The binder, a nanobody, covered a patch of strands and loops on an AMIN-like domain-containing protein from Nocardioides. The strands offered valines and aromatic rings, while the loops were rich in acidic side chains.

Target sequence: MLVDVEVAEAEGFDRIVLEFSGRGTPGWVVNYVDEAVLDGSGEVVSLGGAAVLDIYASGTTWPAPNYYRGPSQFTPVNGGDVTDVYVGGTFEGYTQVLAGIDDEPVPFRVYALTAPSRLVIDVARRNAD

Starting binder: QVQLVESGGGSAQPGGSLRLSCAVSGSTGPINRAGWFRQAPGKQRELVARIFVALDTPNYADSVKGRFTISRDNGWNTVYLQSNSLKPEDSAVYYCNVYIWNEAKGPLKAYWGQGTQVTVSS

Folding the sequences together gives this model.
């Protein structure tokens, strides 16, 4: 289950990390979307930024007492072009996180890590050298 | 222009069945994801079933699991919801939803149907 969401600038890209409890690695579906739509209700939410990245992590469990307890929506302090984050919740083993990107859609990479279980999304930054 | 037209709604007795259809036309790109939502009067809209096309694995709300089945034709021109063992609490307007790639490989765009009423008598 989701326990933390962090965003940090790195050289040439901005990194979003979803940390999960348990073993193994999450699967994922990640796409840019025209609107930030919550999975559970179909409600459109407002995010800062020019583009919306829709992140689903699969193989996740129901919310439990140690489920993510941060704000549903926050502005990362040192997030680079990642200007807004909305933690959408979990439906049927999928956890949704929406990210506002302060640029037109740019390339991204997705990969999973172990120990602890994490999903990493690296978003390219325009004019990165 | 993309259009989604739901059909197959109507009245049912408790324990009965209805098959909802969503015809998708005018698509200019491949469908990425399809789902069904429902909204009863005075309630928030809720996701009932969803399928990511790339995974072809359906997901269901707990309230309908084992009773409802999402499916589609081979071309994703029609998305279905087979609704069995209907209960009065299943009464709602049902909306189909699809996400379609923009022609220029831009962001996915979500499209919604107009809705079809399902009424299960008490």
């Amino acid at each position: 289950m989701l326990v933390d969401v962090e965003v940090a600038e790195a050289e040439g890209f901005d990194r979003i990390v979803l940390e999960f409890s348990g073993r193994g690695t999450p699967g994922w579906v990640v796409n840019y979307v025209d609107e930030a739509v919550l999975d559970g209700s179909g409600e459109v939410v407002s995010l800062g930024g020019a583009a919306v990245l829709d992140i689903y992590a699969s193989g996740t469990t129901w919310p439990a007492p140690n489920y993510y307890r941060g704000p549903s929506q926050f502005t990362p302090v040192n997030g680079g072009d990642v200007t807004d984050v909305y933690v959408g919740g979990t439906f049927e083993g999928y956890t949704q996180v929406l990210a506002g990107i302060d640029d037109e859609p740019v390339p991204f990479r997705v990969y999973a890590l172990t120990a602890p279980s994490r999903l990493v999304i690296d978003v390219a930054r325009r004019n990165a050298d | 222009q993309v259009q989604l037209v739901e059909s197959g709604g109507g009245s049912a007795q408790p324990g009965g069945s209805l098959r909802l259809s969503c015809a998708v036309s005018g698509s200019t790109g491949p469908i990425n994801r399809a789902g069904w939502f429902r909204q009863a009067p005075g309630k928030q809209r809720e996701l009932v079933a969803r399928i990511f096309v790339a995974l072809d694995t359906p997901n269901y709300a707990d309230s309908v699991k084992g009773r409802f089945t999402i499916s589609r034709d081979n071309g994703w021109n029609t998305v279905y919801l087979q609704s069995n063992s209907l209960k009065p609490e299943d009464s709602a307007v049902y909306y189909c939803n699809v996400y379609i790639w923009n022609e220029a490989k831009g962001p996915l765009k979500a499209y919604w149907g107009q809705g079809t009423q399902v009424t299960v008598s008490s």

Numbering runs sequentially along each chain, without an antibody scheme. All structures and binding outcomes were computed rather than measured. Each candidate was made from the best design so far, called the parent sequence.

## Candidate 1: A54E, L55I, W101Y

Compared with the parent sequence, the binder carrying A54E, L55I and W101Y showed a predicted gain in affinity. In CDR3, W101 had only grazed target N31, whereas tyrosine hydrogen-bonded to it. In CDR2, E54 brushed target V29, and I55 kept leucine's contacts with target V29 and Y94. The new bond may have helped, but no replacement was tested alone. All three were carried forward.

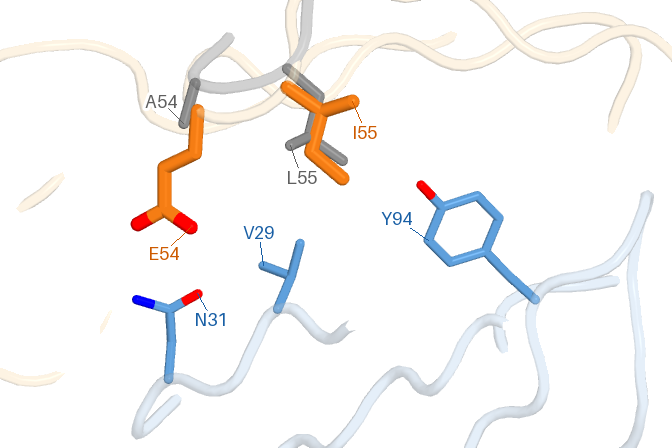
L55I and A54E near target V29, N31 and Y94, with old side chains gray, new ones orange and target residues blue. The close-ups each come from a single predicted structure, whose polar contacts are dashed; the text follows the consensus of the predictions, so the two can differ.

## Candidate 2: L108K

L108K was predicted to leave the binder holding far less tightly. In CDR3, L108 had rested against target N31 and V33, its backbone hydrogen-bonded to the backbone of target Y32 and D34. Lysine gave no reliable pose, perhaps because its charge was costly to bury there.

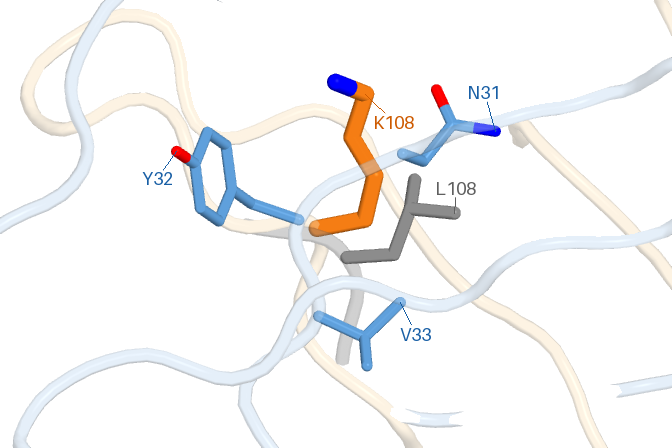
L108K beside target N31, Y32 and V33.

## Candidate 3: R33G, F52Y

Carrying R33G and F52Y, the design was modelled as a far weaker binder. R33 in CDR1 had formed a salt bridge with target D54 and a hydrogen bond with target Y56, while F52 in CDR2 lay against target V29, Y56 and Y94. Glycine removed a side chain and tyrosine added a hydroxyl, but no trustworthy complex emerged to show their effects.

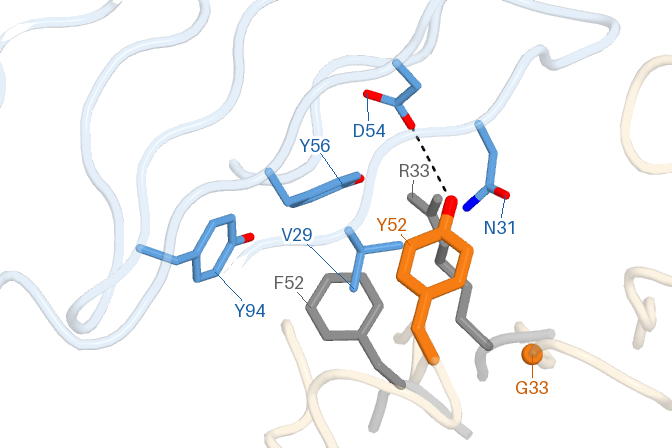
F52Y and R33G with target V29, N31, D54, Y56 and Y94.

## Candidate 4: R33F, L108W

For the variant with R33F and L108W, computed binding was much weaker than the parent's. It could not be placed with confidence. Phenylalanine had no charge to pair with target D54, and tryptophan may have crowded the backbone pairing at binder position 108.

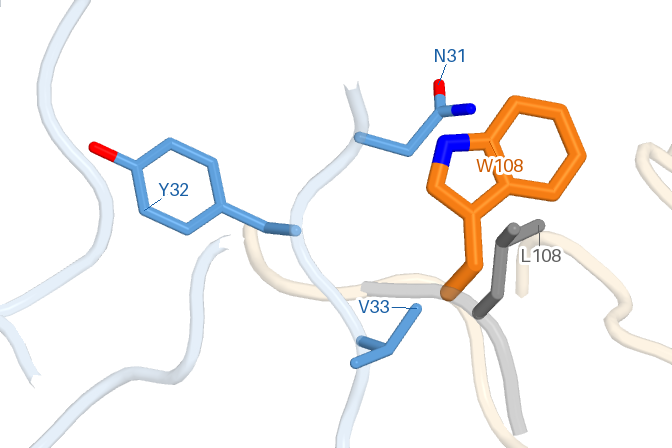
L108W near target N31, Y32 and V33.

## Candidate 5: L108W

With L108W alone, the predicted grip loosened sharply. Leucine's fit against target N31 and V33 again gave way to an uncertain pose, so in this parent the bulky ring was damaging even with binder R33 intact.

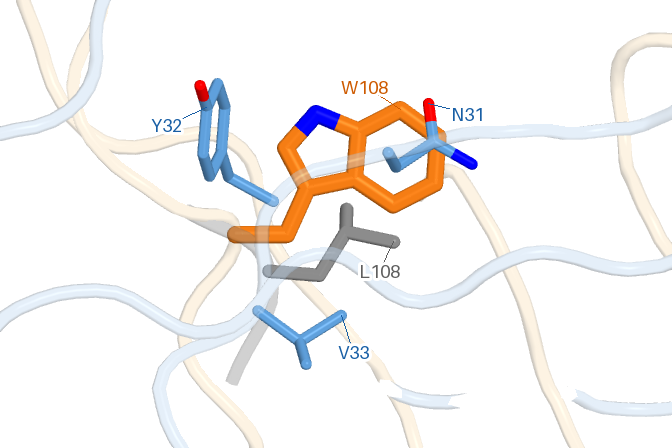
L108W alongside target N31, Y32 and V33.

## Candidate 6: Y99T

As a result of Y99T, predicted affinity was lost. The CDR3 tyrosine had leaned on target V33, whereas the shorter threonine made no lasting contact. Binder R33 also lost its salt bridge to target D54, suggesting that the ring helped seat other residues.

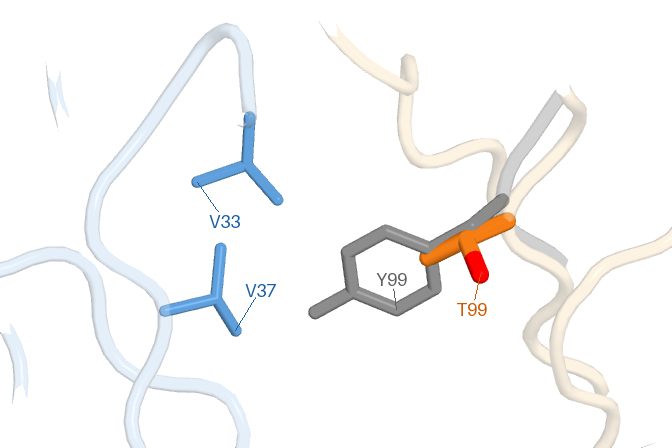
Y99T with target V33 and V37.

## Candidate 7: L108D

Relative to the parent sequence, the L108D binder showed a large loss of computed affinity. Aspartate kept the backbone bonds but gave up the packing against target N31 and V33, and framework L47 lost its hold on target G40. Backbone pairing alone seemed insufficient, and an acid near target D34 may have been unwelcome.

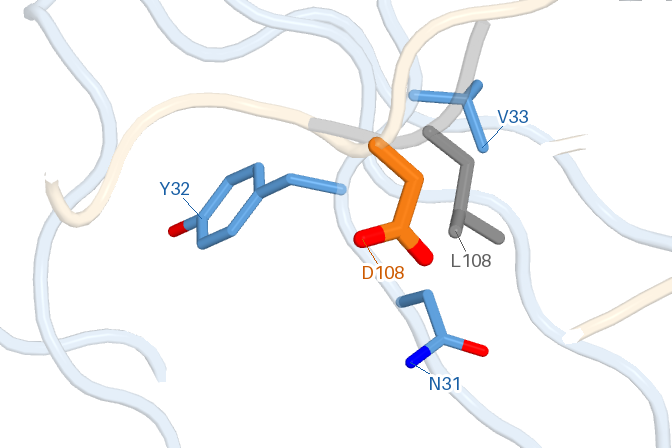
L108D beside target N31, Y32 and V33.

## Candidate 8: P107T

P107T was predicted to leave the binder holding more tightly. Like proline, this CDR3 threonine sat against target Y32 and V33, but it also hydrogen-bonded to target D34. Binder K105 gained a salt bridge to the same aspartate. These additions apparently outweighed the lost bond between binder Y101 and target N31, and T107 joined the parent sequence.

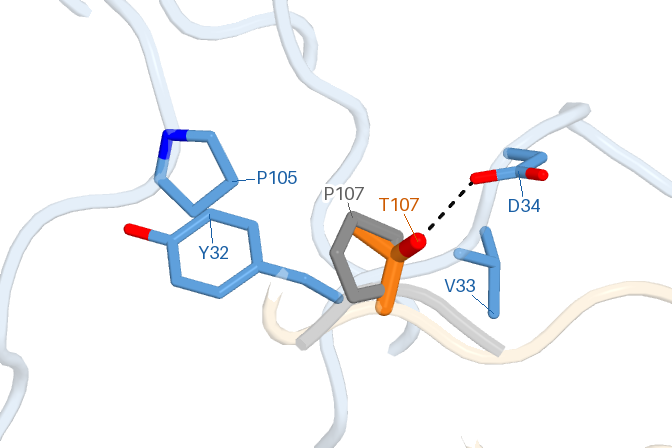
P107T among target Y32, V33, D34 and P105.

## Candidate 9: R33I, R50F, L108D

Carrying R33I, R50F and L108D, the design was expected to bind far more weakly. No dependable pose was found. Hydrophobic residues could not reproduce the salt bridges from R33 to target D54 and from CDR2's R50 to target D39, and L108D had already fared badly alone.

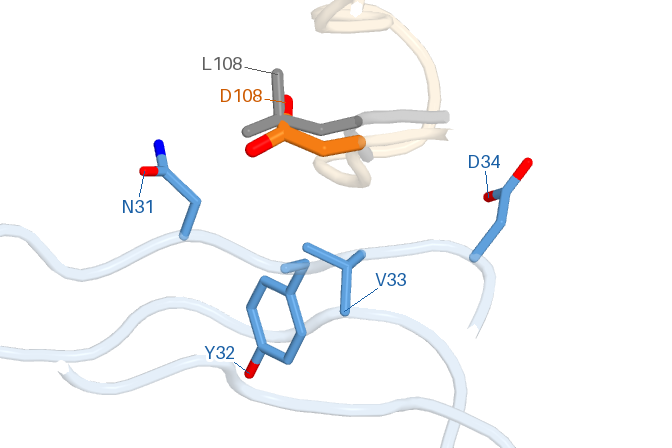
L108D, overlaid on the earlier design's pose, with target N31, Y32, V33 and D34.

## Candidate 10: R50W, I55Y, G106A

For the variant with R50W, I55Y and G106A, modelled binding was much weaker than the parent's. W50 traded the salt bridge with target D39 for packing against target F91, E92 and Y94. Y55 left target Y94 and bonded to the backbone of target W28, while A106 in CDR3 made only glancing contact. Losing arginine beside an acidic loop was a plausible cause, although binder R33 picked up target D39 and the replacements were not separated.

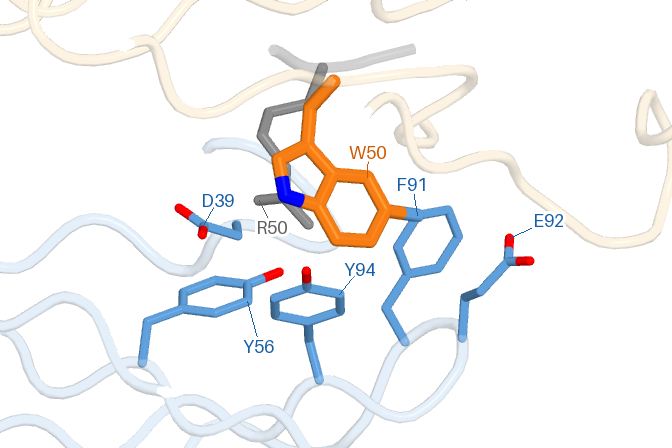
R50W with target D39, Y56, F91, E92 and Y94.

## Candidate 11: E54A, I55L, T107P

With E54A, I55L and T107P, all returns to starting residues, the predicted grip loosened greatly. The bonds from T107 and K105 to target D34 disappeared, A54 lost a faint touch on target V29, and L55 packed as isoleucine had. This fitted a role for target D34, though the CDR2 replacements may have shared the blame.

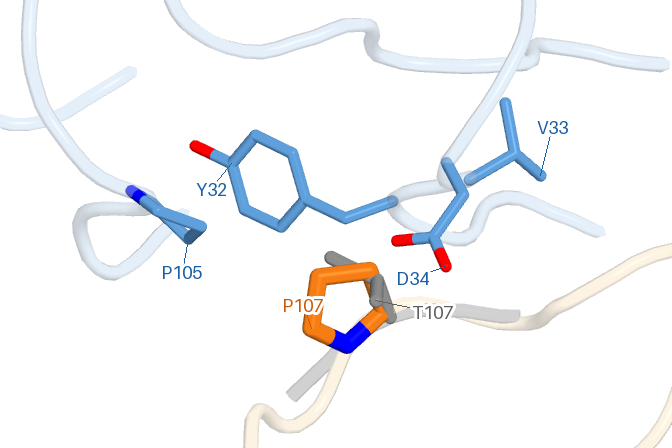
T107P among target Y32, V33, D34 and P105.

## Candidate 12: F52V

F52V cost the binder predicted affinity. Valine still reached target V29 but no longer met target Y56 or Y94. It was probably too short to span the aromatic surface that phenylalanine had covered.

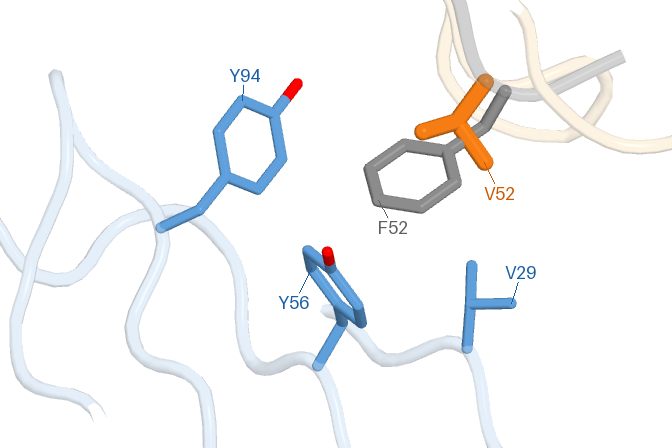
F52V facing target V29, Y56 and Y94.

## Candidate 13: R33G

Against the parent sequence, the R33G binder showed a loss of computed affinity. Glycine gave up arginine's contacts with target D54 and Y56, and binder F52 and I55 both slipped off target Y94. The arginine thus appeared to steady CDR2 as well as supplying charge.

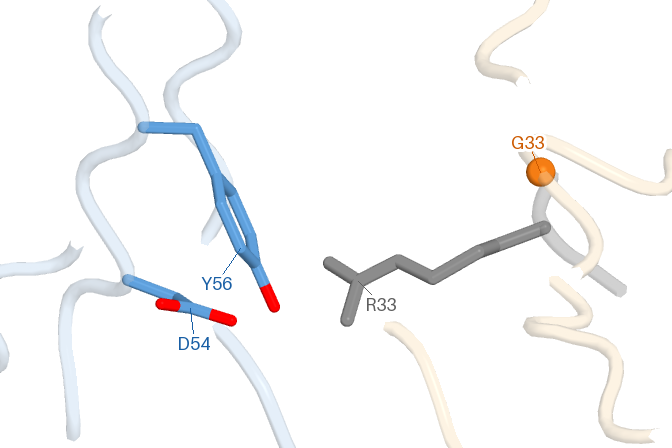
R33G opposite target D54 and Y56.

## Candidate 14: N32H, N59Q

Together, N32H and N59Q were predicted to tighten binding. In CDR1, H32 only skimmed target N31, as asparagine had. In CDR2, the longer Q59 kept target E92 and exchanged target Y94 for F91. Binder R33 gained a hydrogen bond to target N31, the backbone of binder Y60 bonded to target E92, and binder D62 no longer sat close to that like charge. These shifts may have outweighed binder F52 leaving target V29 and Y94. Both replacements were kept, their separate effects unknown.

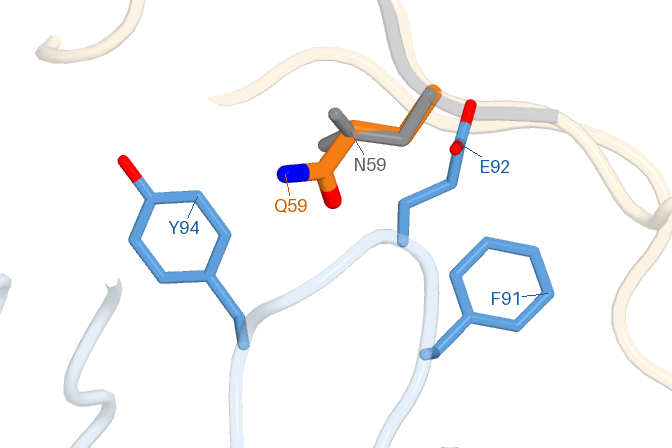
N59Q near target F91, E92 and Y94.

## Candidate 15: P58Q, L108V

Carrying P58Q and L108V, the design was modelled as a weaker binder. V108 preserved leucine's backbone bonds and contact with target N31, while Q58 in CDR2 lost proline's light touch on target E92. The new hydrogen bonds from binder R33 and Y60 vanished, but others formed, so the contacts did not clearly explain the decline.

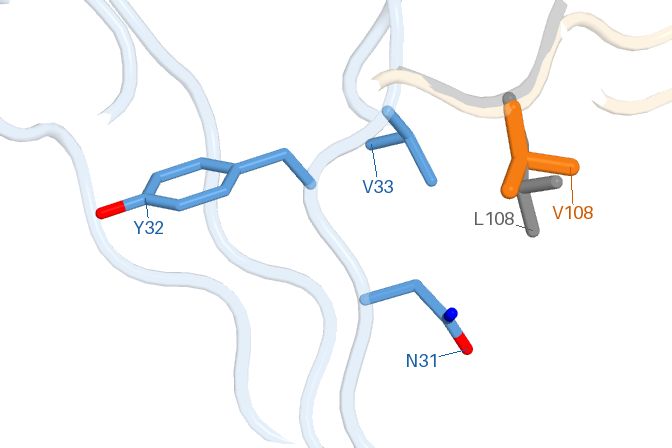
L108V beside target N31, Y32 and V33.

## Candidate 16: F52L, L108W

For the variant with F52L and L108W, predicted binding was about on par with the parent's. L52 lost contact with target Y56, while W108 kept the backbone pairing and rested on target N31. Binder R33 gained a salt bridge to target D39. Why tryptophan was tolerated here, unlike in candidate 5, was unclear from the contacts. Neither replacement was kept.

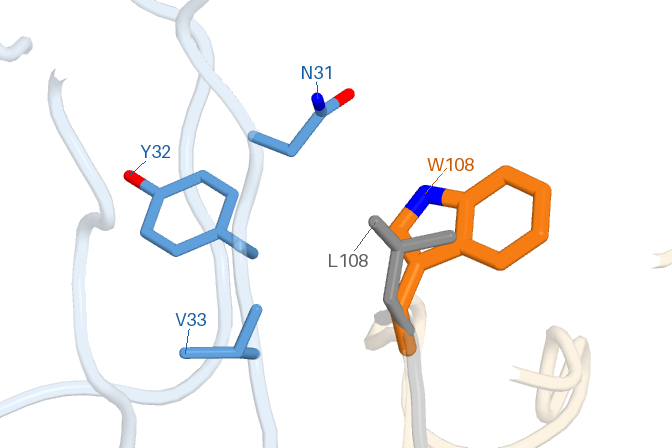
L108W with target N31, Y32 and V33.

## What the predictions favored

Candidate 14 was the best design, with far stronger predicted binding than the start and a confidently modelled interface. It carried N32H, A54E, L55I, N59Q, W101Y and P107T.

Final binder: QVQLVESGGGSAQPGGSLRLSCAVSGSTGPIHRAGWFRQAPGKQRELVARIFVEIDTPQYADSVKGRFTISRDNGWNTVYLQSNSLKPEDSAVYYCNVYIYNEAKGTLKAYWGQGTQVTVSS

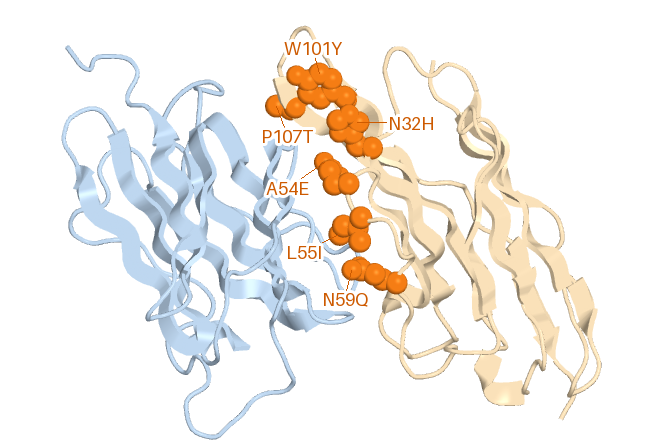
The whole final complex, with the target pale blue, the binder pale orange and side chains that differ from the start as orange spheres.

The predictions favored a binder that met the target's acids with positive charge: R33 against target D54, R50 against target D39, K65 against target E92 and K105 against target D34. Threonine at binder position 107 added a hydrogen bond to that last aspartate. For packing, they favored phenylalanine at 52, tyrosine at 99 and leucine at 108, whose backbone paired with the target's. Framework F37 and L47 covered the target loop from D39 to G42 but were never varied. Binder E54, I55 and Y101 were favored as a group, as were H32 and Q59.

The predictions argued against removing either arginine, shrinking binder position 52 to valine or 99 to threonine, restoring proline at 107, or putting either charge at 108. Tryptophan at 108 was risky, and its effect appeared to depend on the surrounding sequence.